Engineer: How does a nanobody grip a surface that mixes exposed aromatic rings and strand backbone with many acidic side chains? That is the problem posed by this site on a DUF2553 family protein from Xylanibacillus composti.

The target sequence is: MQIHIEQASMERTEDKRFVGKVYVRVEGHKQPYEIIVDSKNMKDWGYALYFQRDSGPEEEIDALDAYIDEHEDVFERIVQAAKDAYQEGKERD

The starting nanobody is: QVQLVESGGGLVQAGGSLRLSCAASGRTLDTYTMGWFRQAPGKEREIVGAIGPEPGNKYYADSVRGRVTISRDYAQNTVYLQMNSLKPEDTAVYYCAAGNVPLEDFMRDPDLVDYWGQGTQVTVSS

Folding the sequences together gives this model.
């Protein structure tokens, strides 16, 4: 499965959590996705997966969910994109 | 009147697996976000994971990601939590929860939960 990270951002909330939003496309899938990652410590990450805009095929989002669950390196790549966006935001400010 | 009944808790050795079930009765909750919270002695109740009404709409908390899977059976009006690679730190009372709110609100604020189950004990021994 080929996953393309289109955009990433991360913010720190009022309760001191880091919340990242990562937008991805999968080659051959009909709709793009939004992935939310969250953490108190930048080490252990919560994860949620949505269609970015319009709902696509259920079998396609389920396949992506299973793929990320089976491939920790893909999950780490997604988290790193959000982390990089956070650091870039701090350096510009 | 909606009731949420958890089952599948118990004693398990570290590294083991359990499957929790939450059966809803009283009405269909197909527009609800449903999920699981847990509370260990002396700790605040924390979310474990949630599943929303839309396809692929799932959340897993940082403490359990990669070790749990949440699923929903609409025909049985039931939500499941499969827990693998269990650790002593997973020892807690696990509560099923349902709220008529989006997943992102449900996972952030337990005050938005409409219905709570009675809880099921999970104990992980070393």
């Amino acid at each position: 499965m080929q996953i393309h990270i289109e955009q990433a951002s991360m913010e720190r909330t009022e309760d001191k959590r880091f919340v990242g939003k990562v937008y991805v496309r999968v080659e051959g899938h009909k709709q793009p996705y939004e992935i939310i990652v969250d953490s108190k410590n930048m080490k252990d990450w919560g994860y949620a997966l949505y269609f970015q805009r319009d709902s696509g095929p259920e079998e396609e989002i389920d396949a992506l969910d299973a793929y990320i669950d089976e491939h920790e390196d893909v999950f780490e790549r997604i988290v790193q994109a959000a982390k990089d966006a956070y650091q870039e935001g701090k350096e510009r400010d | 009147q909606v009731q949420l009944v958890e089952s599948g808790g118990g004693l398990v050795q570290a590294g083991g697996s359990l499957r929790l079930s939450c059966a809803a009765s009283g009405r269909t909750l197909d527009t609800y976000t449903m999920g699981w919270f847990r509370q260990a002695p002396g700790k605040e109740r924390e979310i474990v994971g949630a599943i929303g009404p839309e396809p692929g709409n799932k959340y897993y908390a940082d403490s359990v990601r990669g070790r749990v899977t949440i699923s929903r059976d609409y025909a049985q009006n039931t939500v499941y939590l499969q827990m693998n690679s269990l650790k002593p730190e997973d020892t807690a009372v696990y509560y099923c929860a349902a709220g008529n709110v989006p997943l992102e609100d449900f996972m952030r604020d337990p005050d938005l939960v409409d219905y709570w189950g009675q809880g099921t004990q999970v104990t992980v021994s070393s």

Analyst: Every structure here is modelled, and every effect on binding is computed from those models rather than measured. Numbering runs sequentially along each chain, with no antibody scheme.

Initially, the binder's N57 and L103 rest against target Y50, while binder Y59 and Y60 lie along the strand around target Y47. Binder K58 and R65 pair with target D65 and E72, respectively.

Engineer: What does G56S do in the binder's CDR2?

Analyst: It is computed to be unfavorable. Glycine only grazes target L49, I61 and D62, and the serine mutant has no reliable pose. The loop may need glycine's small size or backbone freedom. The starting design remains the current lead.

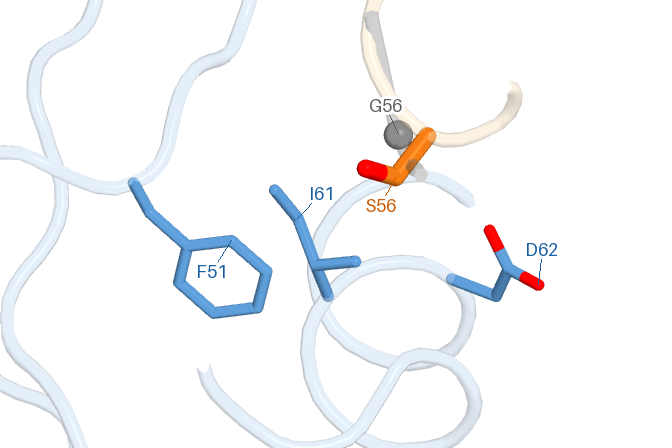
G56S is shown near target F51, I61 and D62, with the old side chain gray, the new one orange and target residues blue. Dashes in these pictures mark polar contacts in a single prediction; the text goes by what most predictions agree on, which may be fewer bonds.

Engineer: And N57V/E104R, in CDR2 and CDR3?

Analyst: That is a predicted gain, and it becomes the current lead. Valine packs against target Y50, as asparagine did. Where glutamate hardly reached Y50, arginine lies against it and forms a salt bridge with target E34. Reversing the charge plausibly suits this acidic surface, though the changes aren't tested separately.

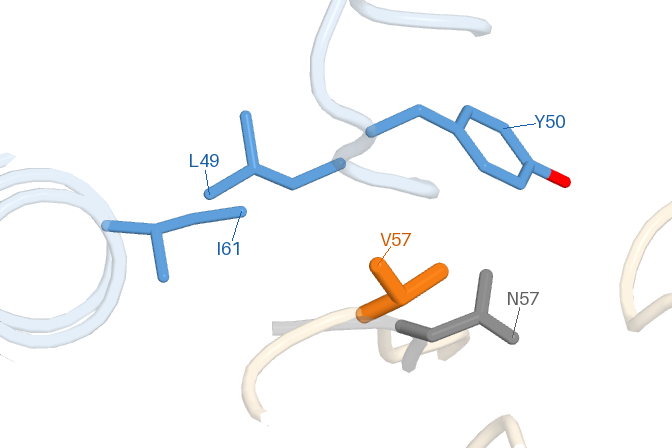
N57V is shown with target L49, Y50 and I61.

Engineer: How does V57P/L103F compare?

Analyst: The calculation strongly disfavors it. Both original side chains rest on target Y50, and the mutant cannot be placed with confidence. Proline may distort CDR2, or phenylalanine may fit poorly beside the target's ring.

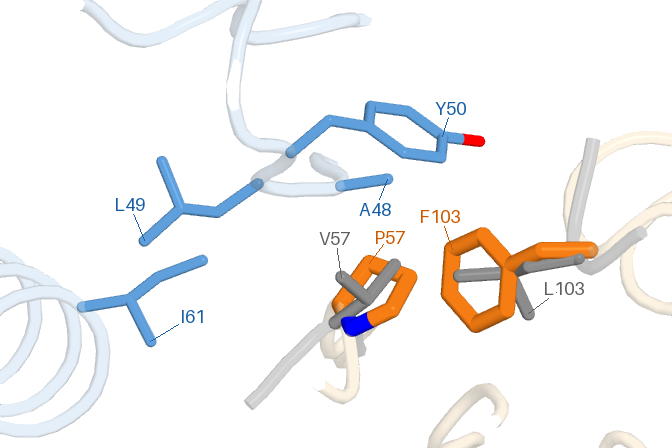
V57P/L103F is shown with target A48, L49, Y50 and I61.

Engineer: What about Y59E/R104Y?

Analyst: It is predicted to bind much more weakly. In the current lead, Y59 covers target G46, Y47 and A48, and R104 pairs with target E34. No dependable pose emerges for the mutant. Adding an acid while removing a base probably sits badly with an acidic target.

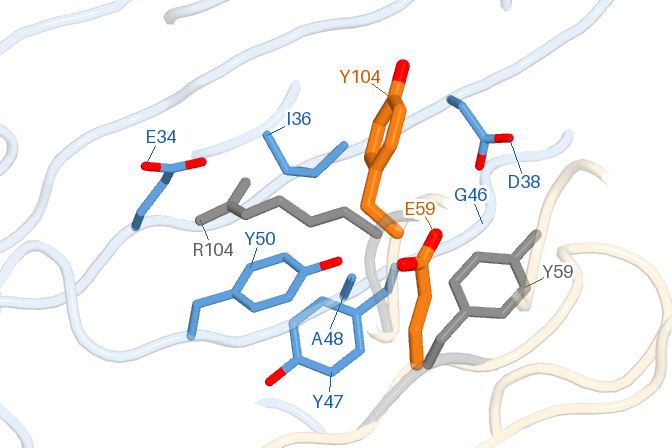
Y59E/R104Y, laid onto the earlier design's pose, is shown with target E34, D38, Y47, A48 and Y50.

Engineer: R108K keeps the charge in CDR3. How does it fare?

Analyst: It is favored by the calculation and carried forward. Neither residue touches the target consistently, and elsewhere binder Y59 loses its packing on target G46. The contacts don't explain this gain.

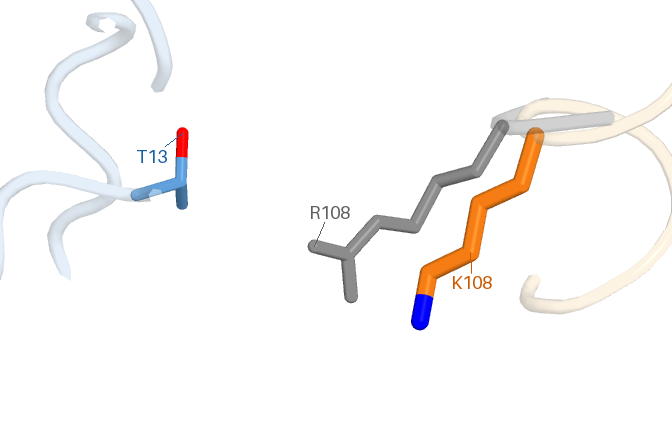
R108K is shown with target T13.

Engineer: What happens with P55Y/V57S in CDR2?

Analyst: This mutant is predicted to bind more tightly and becomes the current lead. Proline lay against target E58, whereas tyrosine packs on target F51 and S55. Serine keeps valine's contact with target Y50. Binder K58 moves its salt bridge from target D65 to target D62 while still resting on D65, which now hydrogen-bonds with binder Y60. The added aromatic packing may help, but the gain belongs to the pair.

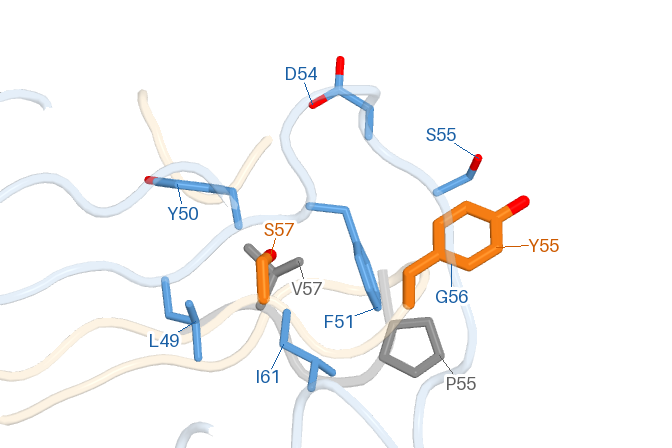
P55Y/V57S is shown with target Y50, F51, S55 and I61.

Engineer: And G56Y, between those positions?

Analyst: That is a large predicted loss. Glycine skims target E58 and I61, and with tyrosine the model finds no convincing pose. There may be too little room for a ring beside the target's helix.

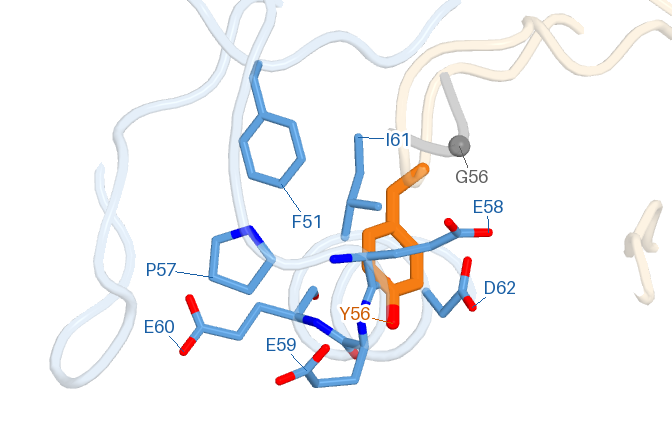
G56Y, laid onto the earlier design's pose, is shown with target F51, E58, I61 and D62.

Engineer: What of Y32H/G99A, in CDR1 and CDR3?

Analyst: The pair is computed to be favorable, so the current lead takes both. Neither position holds a lasting target contact before or after, but binder R104 gains a hydrogen bond to the backbone of target F51. An indirect effect on CDR3's shape is possible.

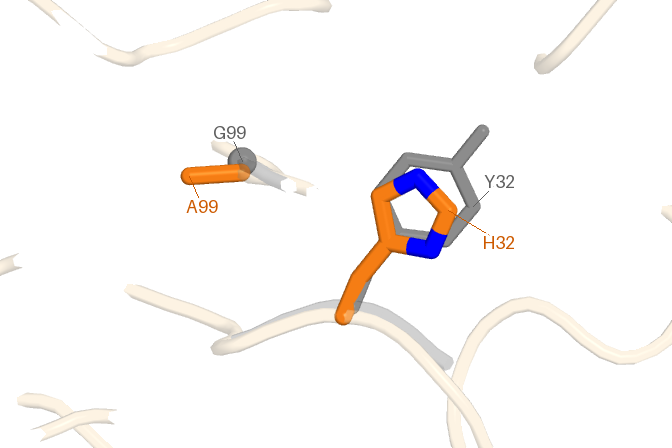
Y32H/G99A is shown, with no target residue close enough to draw.

Engineer: How about L103F/R104L?

Analyst: The calculation disfavors it. Leucine 103 packed against target Y50, while phenylalanine only brushes Y50 and A48. The new leucine at 104 still rests on Y50, but gives up arginine's salt bridges to target E34 and D54 and its bond to the F51 backbone. Hydrophobic contact alone seems not to make up for these losses.

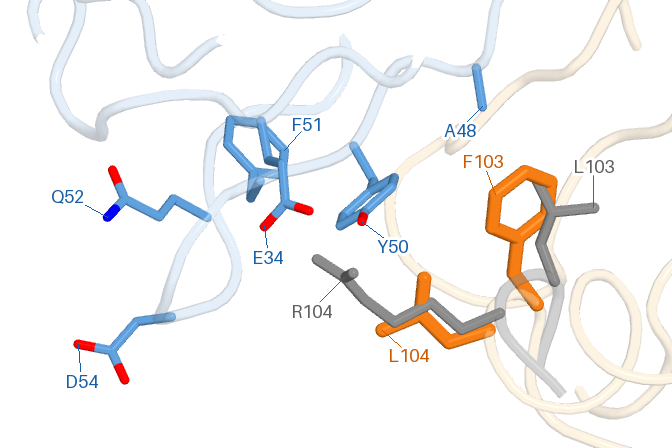
L103F/R104L is shown with target E34, A48, Y50, F51 and D54.

Engineer: Does L112S in CDR3 matter?

Analyst: Predicted binding is essentially unchanged. Neither leucine nor serine steadily engages the target, which may explain the indifference. The current lead keeps leucine.

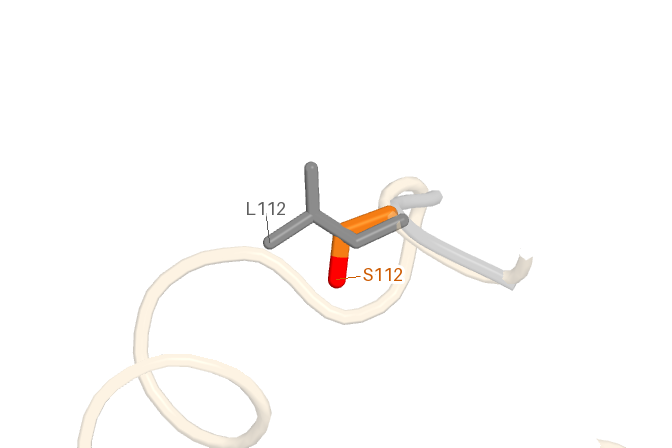
L112S is shown, with no target residue close enough to draw.

Engineer: What comes of Y55R/G56S?

Analyst: It is computed to be highly unfavorable. Tyrosine packed on target F51 and S55. Arginine pairs with target E34, packs on Y50, F51 and R53, and hydrogen-bonds to the F51 and Q52 backbone. Serine goes beyond glycine's light touch, packing on target F51 and I61 and bonding to E58.

Elsewhere, binder K58 regains its salt bridge to target D65, but binder Y74 lets go of target E58, and binder R104 loses the F51 backbone. The new contacts may come at the expense of a better overall fit.

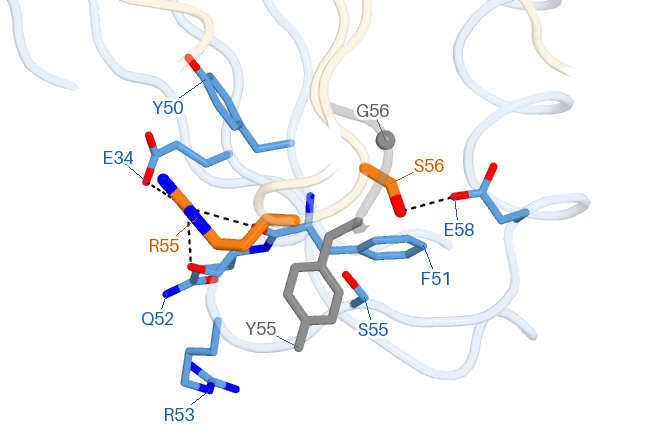
Y55R/G56S is shown with target E34, Y50, F51, Q52 and E58, with the old binder laid onto the new pose.

Engineer: And S57K/R104F?

Analyst: Much weaker binding is predicted, with no trustworthy pose. In the current lead both positions touch target Y50, and R104 also holds target E34, D54 and the F51 backbone. Phenylalanine cannot supply those polar interactions, and lysine may be too long for serine's place.

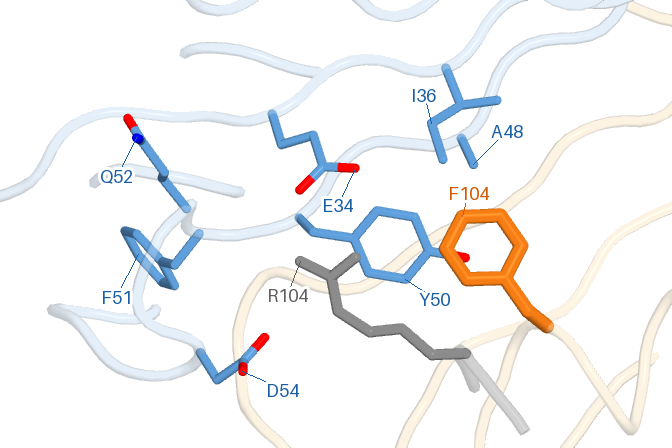
R104F, laid onto the earlier design's pose, is shown with target E34, Y50, F51 and D54.

Engineer: What does K58Y/Y59L do to CDR2?

Analyst: It brings a large predicted loss. K58 pairs with target D62, rests on D65 and bonds backbone to backbone with L49, while Y59 covers target A48. The mutant's placement is uncertain. Losing the charge beside the acidic helix could be responsible, as could losing the flat ring over the strand.

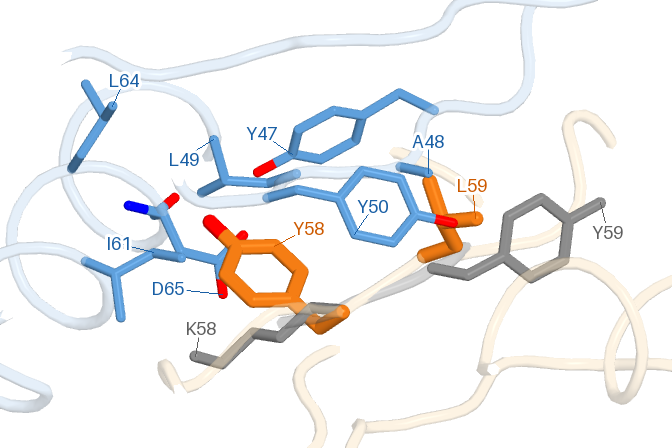
K58Y/Y59L, laid onto the earlier design's pose, is shown with target Y47, A48, L49 and D65.

Engineer: How does G56Q/K58N fare?

Analyst: It is heavily disfavored by the calculation and yields no credible pose. Glutamine adds bulk where glycine just skirts target E58, I61 and D62, and asparagine cannot form lysine's salt bridge to target D62. Either could account for the result.

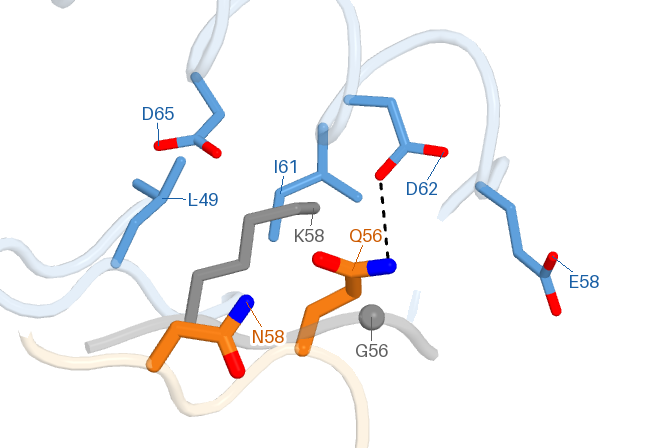
G56Q/K58N is shown with target L49, E58, I61, D62 and D65.

Engineer: What about Y55R/R104Y?

Analyst: This mutant is predicted to bind far more weakly. Replacing the tyrosine on target F51 and S55, R55 again reaches target E34 and the backbone around F51. Y104 keeps none of arginine's contacts. Binder K58 picks up a salt bridge to target D65, and binder Y74 stops packing on target E58. An arginine arriving from CDR2 apparently cannot stand in for the arrangement it replaces.

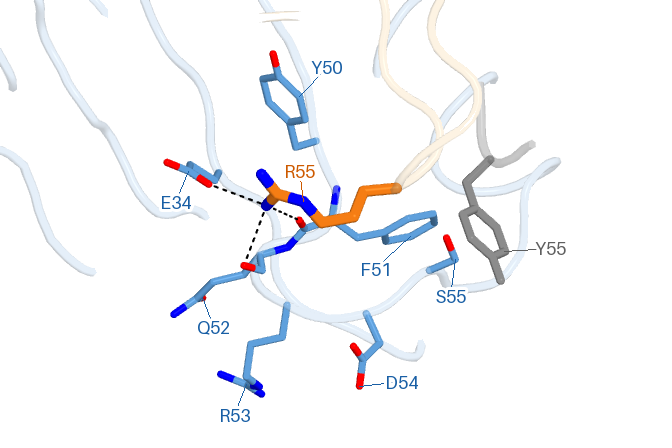
Y55R is shown with target E34, Y50, F51, Q52 and S55, with the old binder laid onto the new pose.

Engineer: And G56M/R104S?

Analyst: The predicted loss is large, and the pose is unresolved. Methionine may crowd the target helix that glycine barely meets, while serine is uncharged and probably too short to bridge target E34, D54 and Y50 as arginine does.

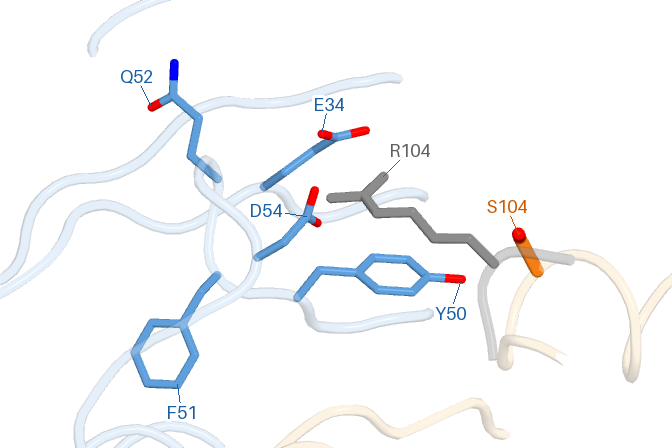
R104S, laid onto the earlier design's pose, is shown with target E34, Y50, F51 and D54.

Engineer: What is the outcome for Y55P/L103I?

Analyst: It is computed to be strongly unfavorable. The restored proline returns to target E58, abandoning tyrosine's packing on target F51 and S55. Isoleucine touches target Y50, as leucine did. Binder K58 regains its salt bridge to target D65, but binder Y60 and Y74 lose their packing on target D65 and E58, and R104 loses its backbone bond. This fits a role for Y55 in seating the binder, though isoleucine may contribute.

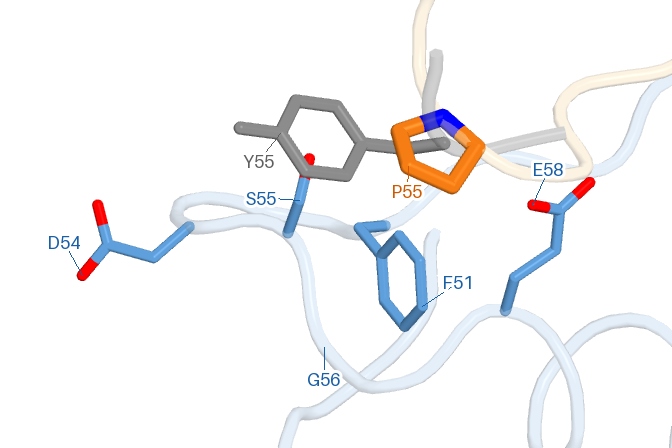
Y55P is shown with target F51, D54, S55 and E58.

Engineer: Which design comes out best overall?

Analyst: The one carrying Y32H/P55Y/N57S/G99A/E104R/R108K. It has a confidently modelled interface and is predicted to bind much more tightly than the start.

Its sequence is: QVQLVESGGGLVQAGGSLRLSCAASGRTLDTHTMGWFRQAPGKEREIVGAIGPEYGSKYYADSVRGRVTISRDYAQNTVYLQMNSLKPEDTAVYYCAAANVPLRDFMKDPDLVDYWGQGTQVTVSS

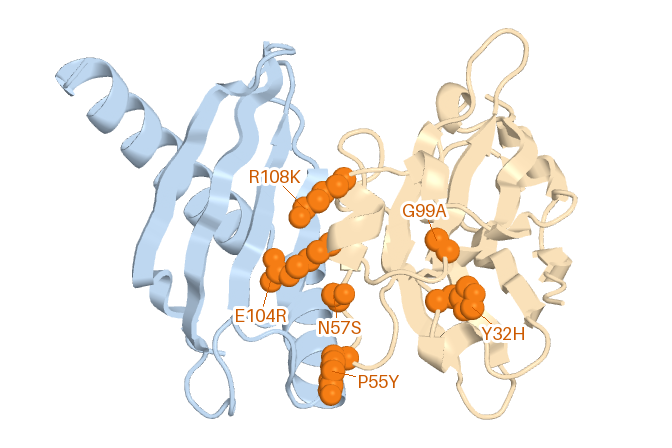
The final complex is shown with the target pale blue, the binder pale orange and side chains that differ from the start as orange spheres.

Engineer: So what does this target want from a binder?

Analyst: The predictions favor packing around its exposed rings, bordered by positive charges that meet its acids. On the binder, that means tyrosine at 55 against target F51, a compact residue such as serine at 57 and leucine at 103 against target Y50, and tyrosine at 59 over target A48. Arginine at 104 serves target E34 and D54, and lysine at 58 serves target D62. These preferences come from paired changes, so individual credit is uncertain.

The framework also takes part, though it is never varied. Binder Y60 and R65 lie against target Y47, R65 pairs with target E72, and binder R72 and Y74 hold target E58.

The calculations argue against replacing the binder's G56, stripping the charge from K58 or R104, or putting arginine at 55, where new contacts accompany weaker predicted binding. Above all, they favor keeping a small, flexible glycine beside the target's helix, with ring packing and well-placed basic side chains around it.